Scientist: The target is a response regulator from Gracilibacillus, and the sequence may be only one domain of it.
Target sequence: MQKTVLVVDDQMGIRLLLEEVIQSEGYQVELAMNGREADEFIQKKAPDLIILDYKLPIIDGATLLKQLEDQGLMIPTIVMSGLPERAQEQVKGIKSVKKITEKPFQLDDMRQMVHSLLRE
Starting binder sequence: SMSEELKRRWVEEIKRRLGEEEGVPEELVEEGVELFLMFLNRPDPTRAQMEELADLVVRAILKMAQ

Structure prediction before any mutation:
Amino acid sequence: MQKTVLVVDDQMGIRLLLEEVIQSEGYQVELAMNGREADEFIQKKAPDLIILDYKLPIIDGATLLKQLEDQGLMIPTIVMSGLPERAQEQVKGIKSVKKITEKPFQLDDMRQMVHSLLRE
Amino acid sequence: SMSEELKRRWVEEIKRRLGEEEGVPEELVEEGVELFLMFLNRPDPTRAQMEELADLVVRAILKMAQ
């Protein structure tokens, strides 16, 4: 059974770089450029993991994740941020957020986080 | 941090690889360079680490050019 990772980032270069990184590990990747696109995909087919930019246009990441939790959709999520400590404060209480990582991230750190969260 | 000479050599290699492909505008070549430098986020990357990142960046940029 092949796992699916949804990558949400408004910067196309970063979205496609992450796609290459995660596909090379054997996972399926879906892409969204904002919170609305992410929500639309999630409602049709829940991914096994979300990688989410902290700063998203349209619907912010915290709002999106809280709405999903209210619906009972508890999808493990990695939050990317240029200011990880600040992102931690703003996503506090959101149980689906399993990891917060710096952006830019180390490729091997991202691979390890993805593998760790998808092995369960 | 990585030396400026080593960075320059890899930047030129990325430009060469992207320049060999039809339909890659200069704007995307520069974005590829920016992605490489951004994600070369470590003090002393090995040659293998730099090559892997360069390969991934080139693939991502070629997808953007489509």
Every structure and every outcome we discuss is computed, and no laboratory measurement of binding stands behind any of it. The first step makes three replacements in the binder: Asn41 to Tyr and Arg42 to Asn in the loop between helices 2 and 3, and Glu52 to Leu in helix 3. How would you characterise their effect on binding to the target?

Colleague: Unfavourable: binding is predicted to suffer badly, so the starting design remains the working design. In that design, the side chain of Asn41 hydrogen-bonds to the backbone of the target's Pro104, while its own backbone bonds to Gln106. Arg42 also hydrogen-bonds to Gln106, and Glu52 forms a salt bridge with the target's Arg111, although the like-charged Asp108 is close by. With all three replaced, the model can't place the binder reliably, so there are no new contacts to read. One likely factor is that leucine has no charge to offer Arg111, but the three changes aren't separated.

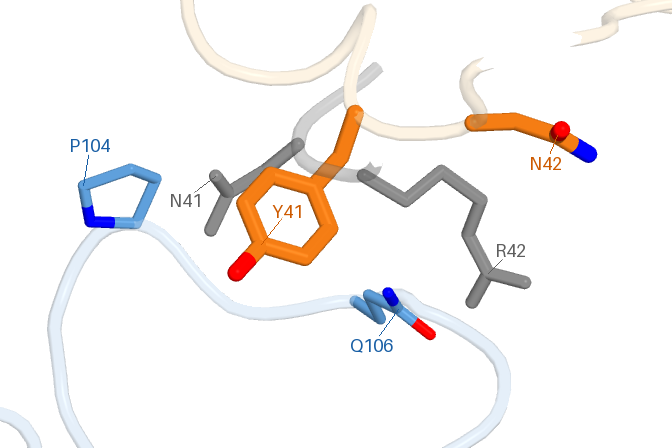
Binder replacements Asn41 to Tyr and Arg42 to Asn, with the old side chains in gray, the new ones in orange, and the target's Pro104 and Gln106 in blue. These views use one predicted model apiece and draw its polar contacts as dashes; only those that persist from model to model count as bonds in the text.

Scientist: The next step takes Met38 to Val and Phe39 to Ser in helix 2, Asp44 to Glu in the loop, and Glu52 to Asp in helix 3. Is that set likely to hurt the interaction with the target?

Colleague: Yes, it likely hurts it, and by a large margin; none of the four is kept. Phe39 starts out packed against the target's Ile14, Leu17, Pro104 and Phe105. Ser39 loses Ile14 and keeps only faint contact with the other three. Val38 still reaches Pro104, Asp52 still pairs with Arg111, and residue 44 has no steady contact either way. Serine is small and polar, so it probably fills that greasy patch poorly, though the step doesn't prove that Phe39 alone is responsible.

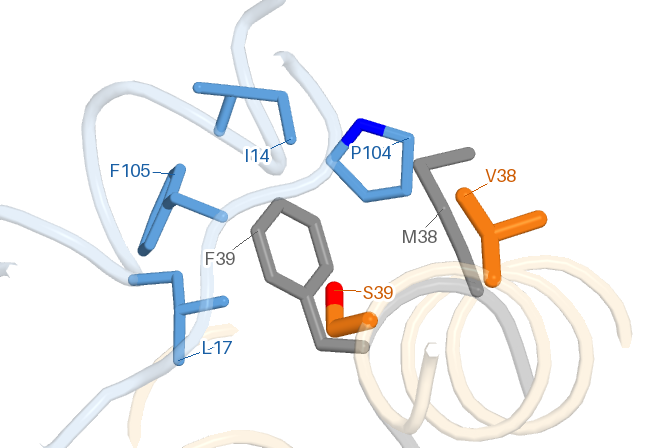
Binder replacements Met38 to Val and Phe39 to Ser, shown with the target's Ile14, Leu17, Pro104 and Phe105.

Scientist: Now Leu35 to Phe in helix 2, with Gln49 to Arg, Leu56 to Ala and Arg59 to Gly in helix 3. After those replacements, does binding to the target go down?

Colleague: Yes, it goes down a long way in the predictions, and the working design stays as it was. There, Leu35 packs against the target's Gly13, Leu56 covers Glu20 and Val21, and Arg59 lies along Glu20, while Gln49 has only slight contact with Asp108. The modelled complex with the new residues is too uncertain to show what replaces those contacts. Alanine and glycine are much smaller than what they replace, so lost coverage around Glu20 and Val21 is a fair suspicion, but no more than that.

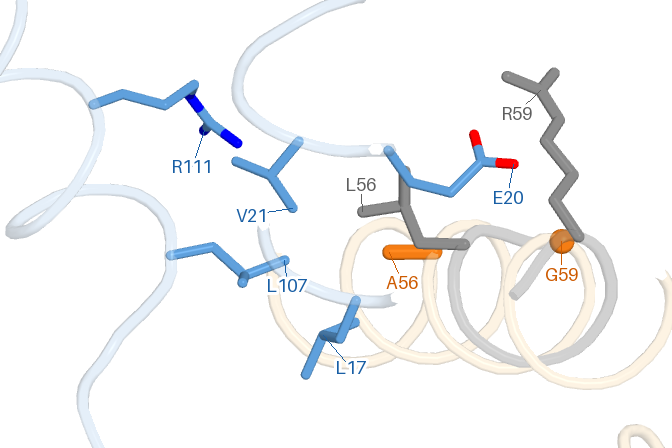
Binder replacements Leu56 to Ala and Arg59 to Gly, shown with the target's Leu17, Glu20, Val21, Leu107 and Arg111.

Scientist: This step has Glu31 to Asp and Leu35 to Ile in helix 2, then Arg59 to Met and Ala60 to Leu in helix 3. I'm worried it might wreck binding. Should I be?

Colleague: Yes, binding is predicted to worsen greatly, and all four are dropped. Ala60 sits against the target's Leu16 and Leu17, next to Arg59 on Glu20. Leu35 touches Gly13, and Glu31 has only a marginal contact there. No trustworthy arrangement emerges for the new side chains. Losing arginine's positive charge beside Glu20 may contribute, but the bundle doesn't show which replacement matters most.

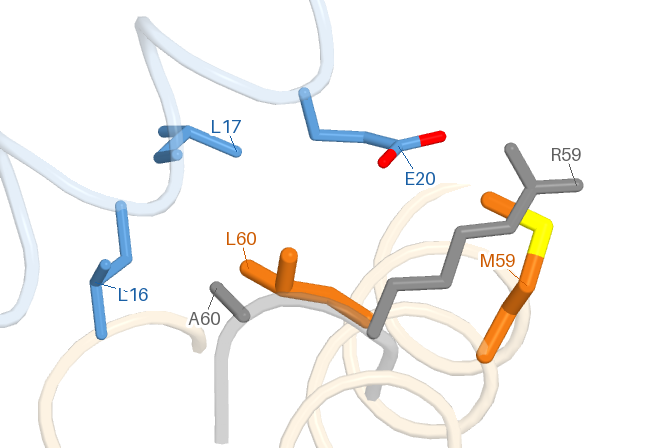
Binder replacements Arg59 to Met and Ala60 to Leu, shown with the target's Leu16, Leu17 and Glu20.

Scientist: Next is a single replacement, Glu52 to Asp in helix 3. How does it affect binding to the target?

Colleague: Favourable: binding is predicted to improve, and Asp52 joins the working design. Asp52 does what Glu52 did, keeping the salt bridge with the target's Arg111 and still sitting near the like-charged Asp108. Elsewhere, the binder's Lys63 loses its packing on Leu16. The contact list therefore doesn't explain the gain. Aspartate keeps the charge on a shorter side chain, and that shorter reach may suit this spot better.

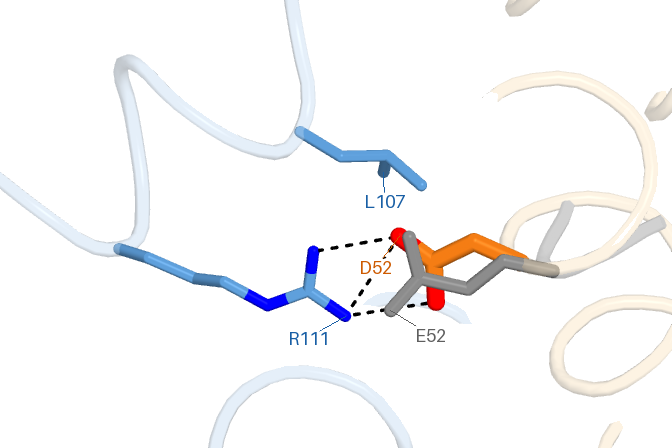
Binder replacement Glu52 to Asp, shown with the target's Leu107 and Arg111.

Scientist: Starting from that, the step changes Arg16 to Lys in helix 1, and Asp52 back to Glu and Val57 to Ile in helix 3. Is it likely to hurt the interaction?

Colleague: Yes, it likely does, though the predicted drop is plain rather than drastic. Asp52, Arg16 and Val57 all stay. Residue 16 has no steady contact with the target before or after, and Glu52 keeps the pairing with Arg111. Ile57, like Val57, only grazes Leu17, while the binder's Ala60 loses its packing on Leu17. The result agrees with the preference for aspartate at 52, but the larger side chain at 57 could also play a part.

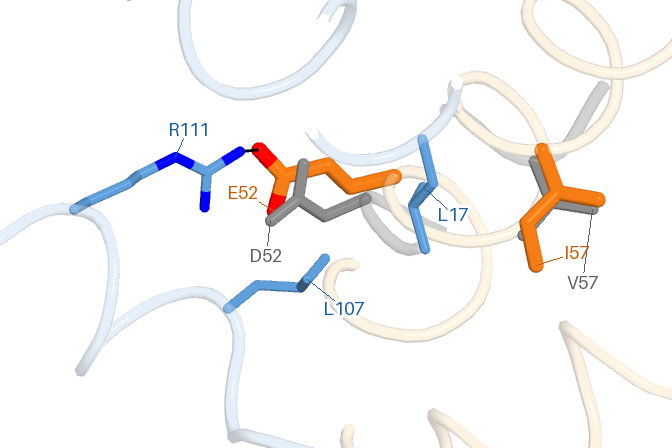
Binder replacements Asp52 to Glu and Val57 to Ile, shown with the target's Leu17, Leu107 and Arg111.

Scientist: Here Leu35 becomes Phe in helix 2, and Leu56 becomes Glu and Arg59 becomes Ser in helix 3. Does binding go down after that?

Colleague: Yes, the predicted fall is large, and the working design doesn't change. Leu56 had been packing on the target's Glu20 and Val21, Arg59 on Glu20, and Leu35 on Gly13. The model doesn't settle on a dependable pose for the altered binder. Glu56 would put a negative charge where the target already has Glu20, so repulsion is a reasonable inference, with the other two replacements still possible contributors.

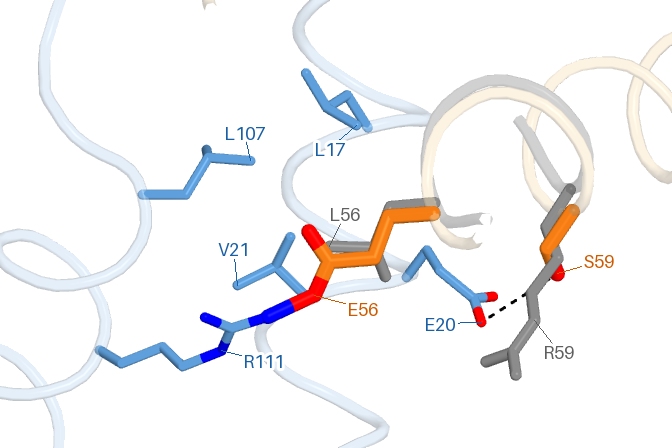
Binder replacements Leu56 to Glu and Arg59 to Ser, shown with the target's Leu17, Glu20, Val21, Leu107 and Arg111.

Scientist: The following step has Phe39 to Val in helix 2, Asn41 to Val in the loop, and Ala60 to Val and Lys63 to Ser in helix 3. Should I worry about this one?

Colleague: Yes, binding is expected to become far worse, so all four go. Val39 holds Leu17 and Phe105 and picks up Leu107, but loses Ile14 and Pro104. Val41 packs on Pro104 and Gln106 without the backbone hydrogen bond to Gln106 that Asn41 had. Val60 keeps both leucines, Leu16 and Leu17. Lys63 had salt bridges with the target's Glu19 and Glu20 and a hydrogen bond to Gln23, whereas Ser63 has only a faint touch on Leu16. The binder's Asp52 also loses its salt bridge with Arg111. Serine's lack of positive charge is probably part of the cost.

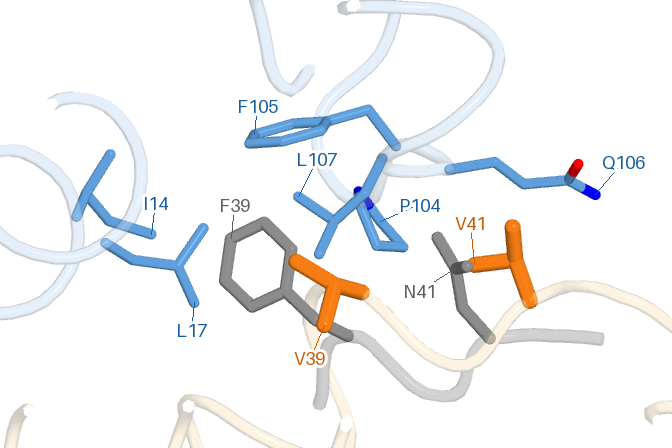
Binder replacements Phe39 to Val and Asn41 to Val, shown with the target's Ile14, Leu17, Pro104, Phe105, Gln106 and Leu107.

Scientist: Then Asn41 to Met and Arg42 to Asn in the loop, plus Gln49 to Arg in helix 3. What is the effect on binding?

Colleague: Unfavourable, with a large predicted loss, and the three original residues stay. In the working design, Asn41 packs on the target's Pro104 and its backbone bonds to Gln106, Arg42 hydrogen-bonds to Gln106, and Gln49 lies at the edge of Asp108. How the replacements would sit can't be read with any confidence. Methionine is less polar than asparagine and may suit this loop less well, but that is only an inference from a mixed step.

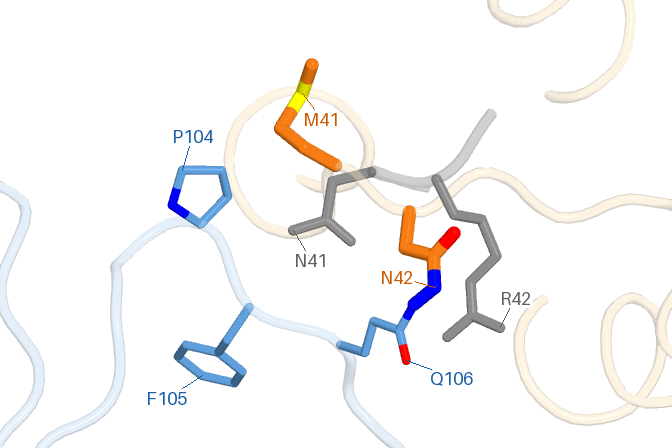
Binder replacements Asn41 to Met and Arg42 to Asn, shown with the target's Pro104, Phe105 and Gln106.

Scientist: Now four together: Ser3 to Thr and Trp10 to Asn in helix 1, Phe39 to Tyr in helix 2, and Arg42 to Glu in the loop. Is this likely to hurt the interaction?

Colleague: No, it should actually help, and all four enter the working design. Tyr39 keeps every contact Phe39 had, on Ile14, Leu17, Pro104 and Phe105, and adds Leu107. Glu42 still hydrogen-bonds to Gln106. Residues 3 and 10 have no steady contact with the target before or after. Nearby, Asn41 now packs on Gln106 and Lys63 on Leu16. Tyrosine keeps the aromatic ring, which fits the retained packing, but the predicted gain belongs to the group and can't be assigned to one member.

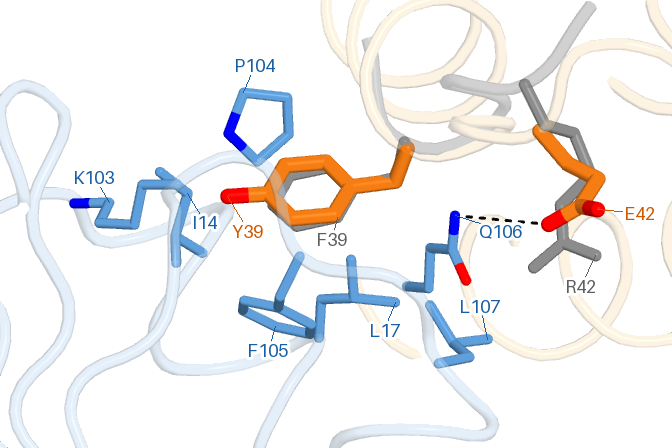
Binder replacements Phe39 to Tyr and Arg42 to Glu, shown with the target's Ile14, Leu17, Lys103, Pro104, Phe105, Gln106 and Leu107.

Scientist: From that design, three neighbours in helix 3 change: Ala60 to Ile, Lys63 to His and Met64 to Ile. Does binding go down?

Colleague: Yes, far down by prediction, and none is carried forward. Ile60 still packs on Leu16 and Leu17. His63 keeps Leu16 but loses the salt bridges with Glu19 and Glu20 and the hydrogen bond to Gln23. Ile64 holds Met12 and Leu16 but lets go of Gly13. The binder's Arg59 gains a salt bridge with Glu20, yet Asp52 loses the one with Arg111. Histidine carries positive charge less dependably than lysine, which may be why the acidic pair is less well served.

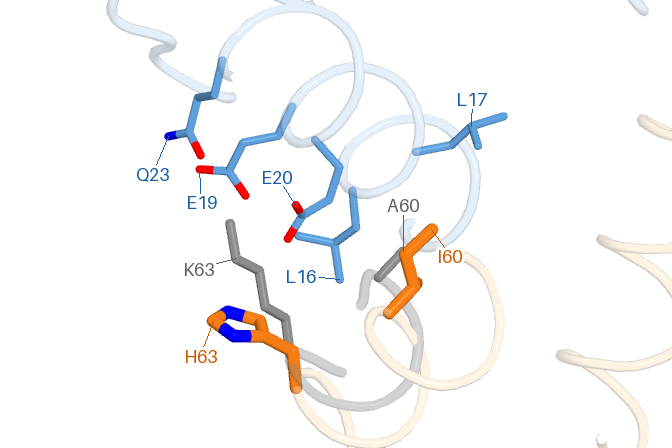
Binder replacements Ala60 to Ile and Lys63 to His, shown with the target's Leu16, Leu17, Glu19, Glu20 and Gln23.

Scientist: This step puts Glu31 to Leu, Leu35 to Ala and Tyr39 to Trp in helix 2, and Asp52 to Ser in helix 3. Might it wreck binding?

Colleague: It might: a severe loss is predicted, and the working design stands. Before the change, Tyr39 packs on Ile14, Leu17, Pro104, Phe105 and Leu107, Leu35 on Gly13, and Asp52 pairs with Arg111. Glu31 is only just within reach of Gly13. The new complex isn't modelled firmly enough to compare. Serine can't supply the negative charge that faces Arg111, a plausible contributor alongside the other three changes.

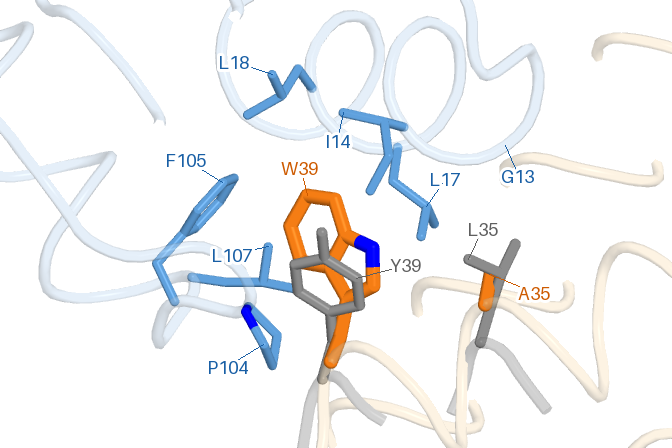
Binder replacements Leu35 to Ala and Tyr39 to Trp, shown with the target's Gly13, Ile14, Leu17, Leu18, Pro104, Phe105 and Leu107.

Scientist: Next, Asp44 to Glu in the loop, with Leu62 to Val and Met64 to Trp in helix 3. How do you characterise this set?

Colleague: Favourable: binding is predicted to improve, and all three are kept. Trp64 packs on the same target residues as Met64 did, namely Met12, Gly13 and Leu16. Residues 44 and 62 have no steady contact with the target in either version, and Ala60 loses its packing on Leu17. Tryptophan's large aromatic surface may cover that patch more fully, but the contacts don't demonstrate it, and the three replacements arrive together.

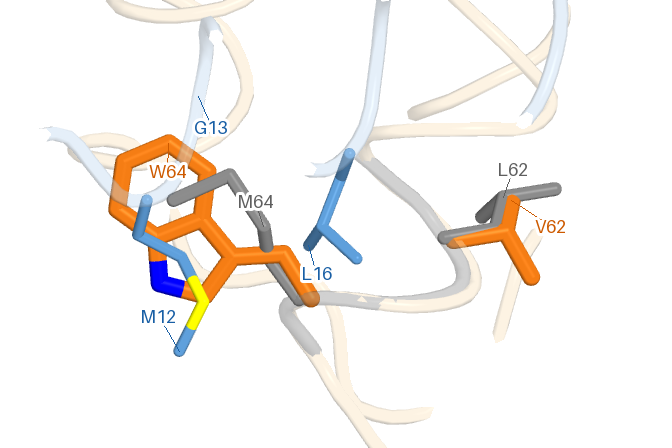
Binder replacements Leu62 to Val and Met64 to Trp, shown with the target's Met12, Gly13 and Leu16.

Scientist: Now larger aromatic residues: Leu35 to Tyr and Met38 to Phe in helix 2, and Glu42 to Phe in the loop. Is that likely to hurt the interaction?

Colleague: Yes, the predicted harm is large, and all three are rejected. Oddly, the contacts survive: Tyr35 still packs on the target's Gly13, Phe38 on Pro104, and Phe42 on Gln106. Phe42 even removes a negative charge from the neighbourhood of Asp108. Nothing in the contacts explains the drop. The added bulk may fit poorly, but that remains a guess.

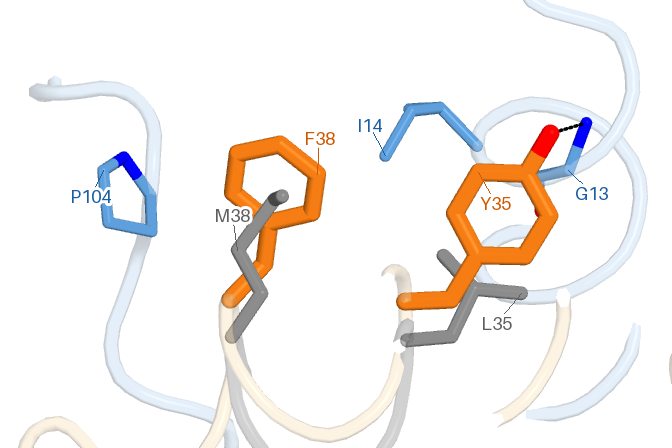
Binder replacements Leu35 to Tyr and Met38 to Phe, shown with the target's Gly13, Ile14 and Pro104.

Scientist: A single replacement in helix 2, then: Tyr39 back to Phe. Does binding go down?

Colleague: No, it stays about level in the predictions. With no clear gain, the working design keeps Tyr39. Phe39 packs on the same four target residues, Ile14, Leu17, Pro104 and Phe105. Around it, the binder's Leu53 gains Leu17 while Asn41 loses its packing on Gln106. The aromatic ring, common to both residues, seems to matter more here than tyrosine's hydroxyl.

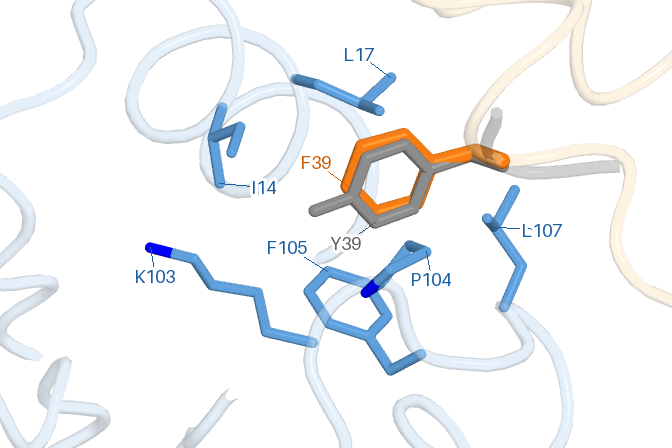
Binder replacement Tyr39 to Phe, shown with the target's Ile14, Leu17, Lys103, Pro104, Phe105 and Leu107.

Scientist: Another single one: Ala60 to Leu in helix 3. Should I be worried?

Colleague: Yes, binding is predicted to become much worse, and Ala60 stays. This time the replacement stands alone, so the loss is its own. Leu60 actually touches more of the target, adding Leu17 and Glu20 to Leu16. Meanwhile, the binder's Gln49 loses its hydrogen bond to Asp108, Asp52 its salt bridge with Arg111, and Leu53 its packing on Leu107. The likely reading is that the extra bulk at 60 disturbs the rest of the helix's contacts.

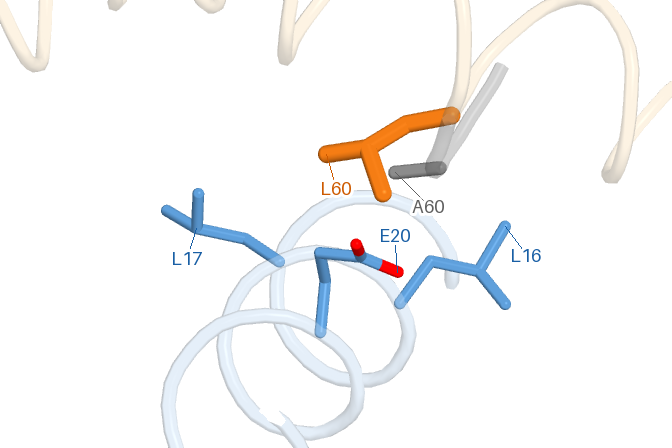
Binder replacement Ala60 to Leu, shown with the target's Leu16, Leu17 and Glu20.

Scientist: What about Asn41 to Gln in the loop, with Leu56 to Asn and Ala60 to Arg in helix 3? What effect do they have?

Colleague: Unfavourable, and strongly so by prediction; the working design is untouched. Asn41 there hydrogen-bonds through its side chain to the backbone of Pro104 and through its backbone to Gln106, which it also packs against. Leu56 covers Glu20 and Val21, and Ala60 rests on Leu16. The altered complex has no reliable pose. Arginine is far larger than alanine, so crowding at 60 is one plausible cause among three.

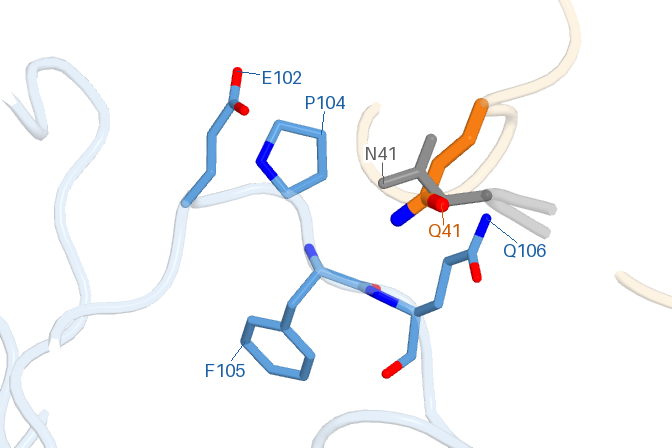
Binder replacement Asn41 to Gln, shown with the target's Glu102, Pro104, Phe105 and Gln106.

Scientist: Now Val57 to Phe in helix 3, by itself. Is it likely to hurt the interaction?

Colleague: Yes, and the predicted loss is large, so Val57 remains. Val57 barely meets the target's Leu17, while Phe57 packs on it properly. But the binder's Tyr39 loses that same Leu17, and Asn41 loses its hydrogen bonds to both Pro104 and Gln106. Phenylalanine's size probably displaces better contacts than the one it makes.

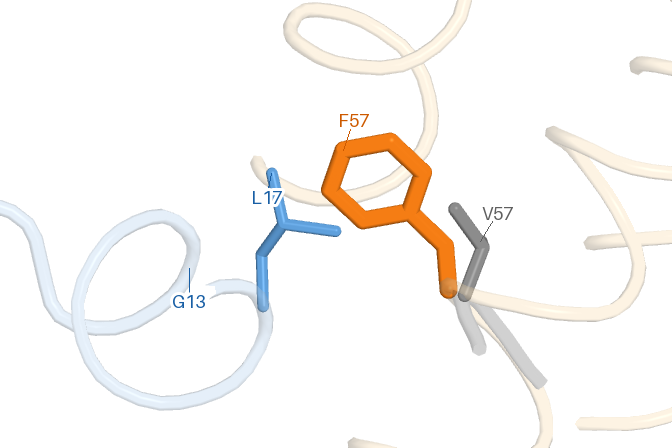
Binder replacement Val57 to Phe, shown with the target's Gly13 and Leu17.

Scientist: And Asn41 to Asp in the loop, with Gln49 to Ile, Leu53 to Ile and Arg59 to His in helix 3: does binding go down?

Colleague: Yes, a long way by prediction, and none of the four is adopted. Asp41 has no steady contact with the target, so the bonds to Pro104 and Gln106 are gone. Ile49 has none either, where Gln49 had hydrogen-bonded to Asp108; isoleucine's side chain can't form such a bond. Ile53 still packs on Leu107 and His59 on Glu20, while Tyr39 loses Ile14. The step can't divide the blame.

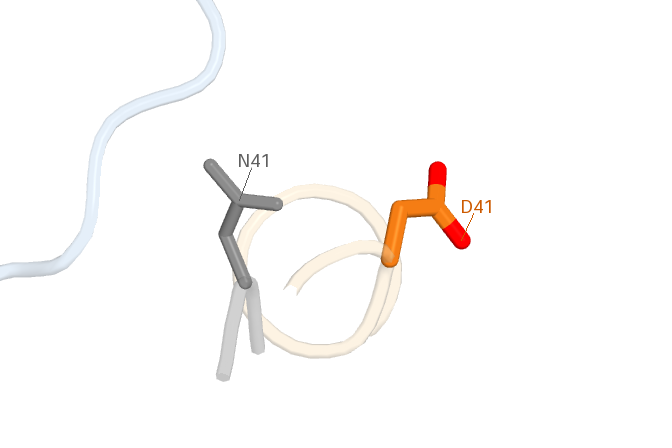
Binder replacement Asn41 to Asp, with the old binder laid onto the new pose and no target residue close enough to be drawn.

Scientist: So which design comes out best overall?

Colleague: The one with Trp64, which is predicted to bind far better than the starting design. Relative to the start, it carries Ser3 to Thr, Trp10 to Asn, Phe39 to Tyr, Arg42 to Glu, Asp44 to Glu, Glu52 to Asp, Leu62 to Val and Met64 to Trp.
Final binder sequence: SMTEELKRRNVEEIKRRLGEEEGVPEELVEEGVELFLMYLNEPEPTRAQMEDLADLVVRAIVKWAQ

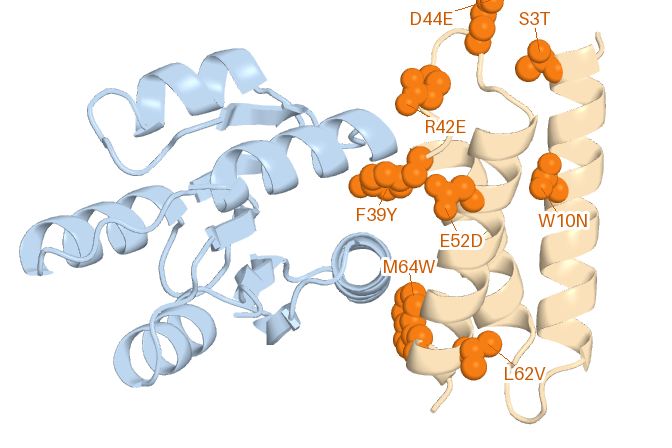
The whole final complex, with the target in pale blue, the binder in pale orange, and the side chains that differ from the start as orange spheres.

Scientist: What does this target want from a binder, then?

Colleague: The predictions favor an aromatic residue at 39, against the target's Ile14, Leu17, Pro104 and Phe105. Phenylalanine and tyrosine come out about equal, while serine, valine and tryptophan appear only in failing groups. Beside it, they favor keeping Leu35 on Gly13, Met38 on Pro104, and Asn41 in the loop, where it bonds to Pro104 and Gln106. Every group that alters any of these three fares far worse, though none tests one alone.

Scientist: And helix 3?

Colleague: Small side chains where space seems short: Ala60 and Val57. Leucine at 60 and phenylalanine at 57 are each very costly alone, even though both add contact with the target. Charge should oppose charge: Asp52 faces Arg111, with aspartate preferred to glutamate, and Lys63 faces Glu19 and Glu20. Leu56 and Arg59 cover Glu20, Leu53 packs on Leu107, and Gln49 bonds to Asp108; keeping them is favored, but the evidence comes from mixed steps. Trp64 over Met12, Gly13 and Leu16 looks promising with the same caveat, as does Glu42 near Gln106.

Scientist: What should a designer avoid?

Colleague: The predictions speak against bulk at 57 and 60, and against trading the aromatic at 39 for something small. They also give reason to be wary of removing the charges at 52 and 63, or of placing a negative one at 56, beside Glu20. And one added contact is no guarantee: at 57 and 60, it comes with losses elsewhere in the interface.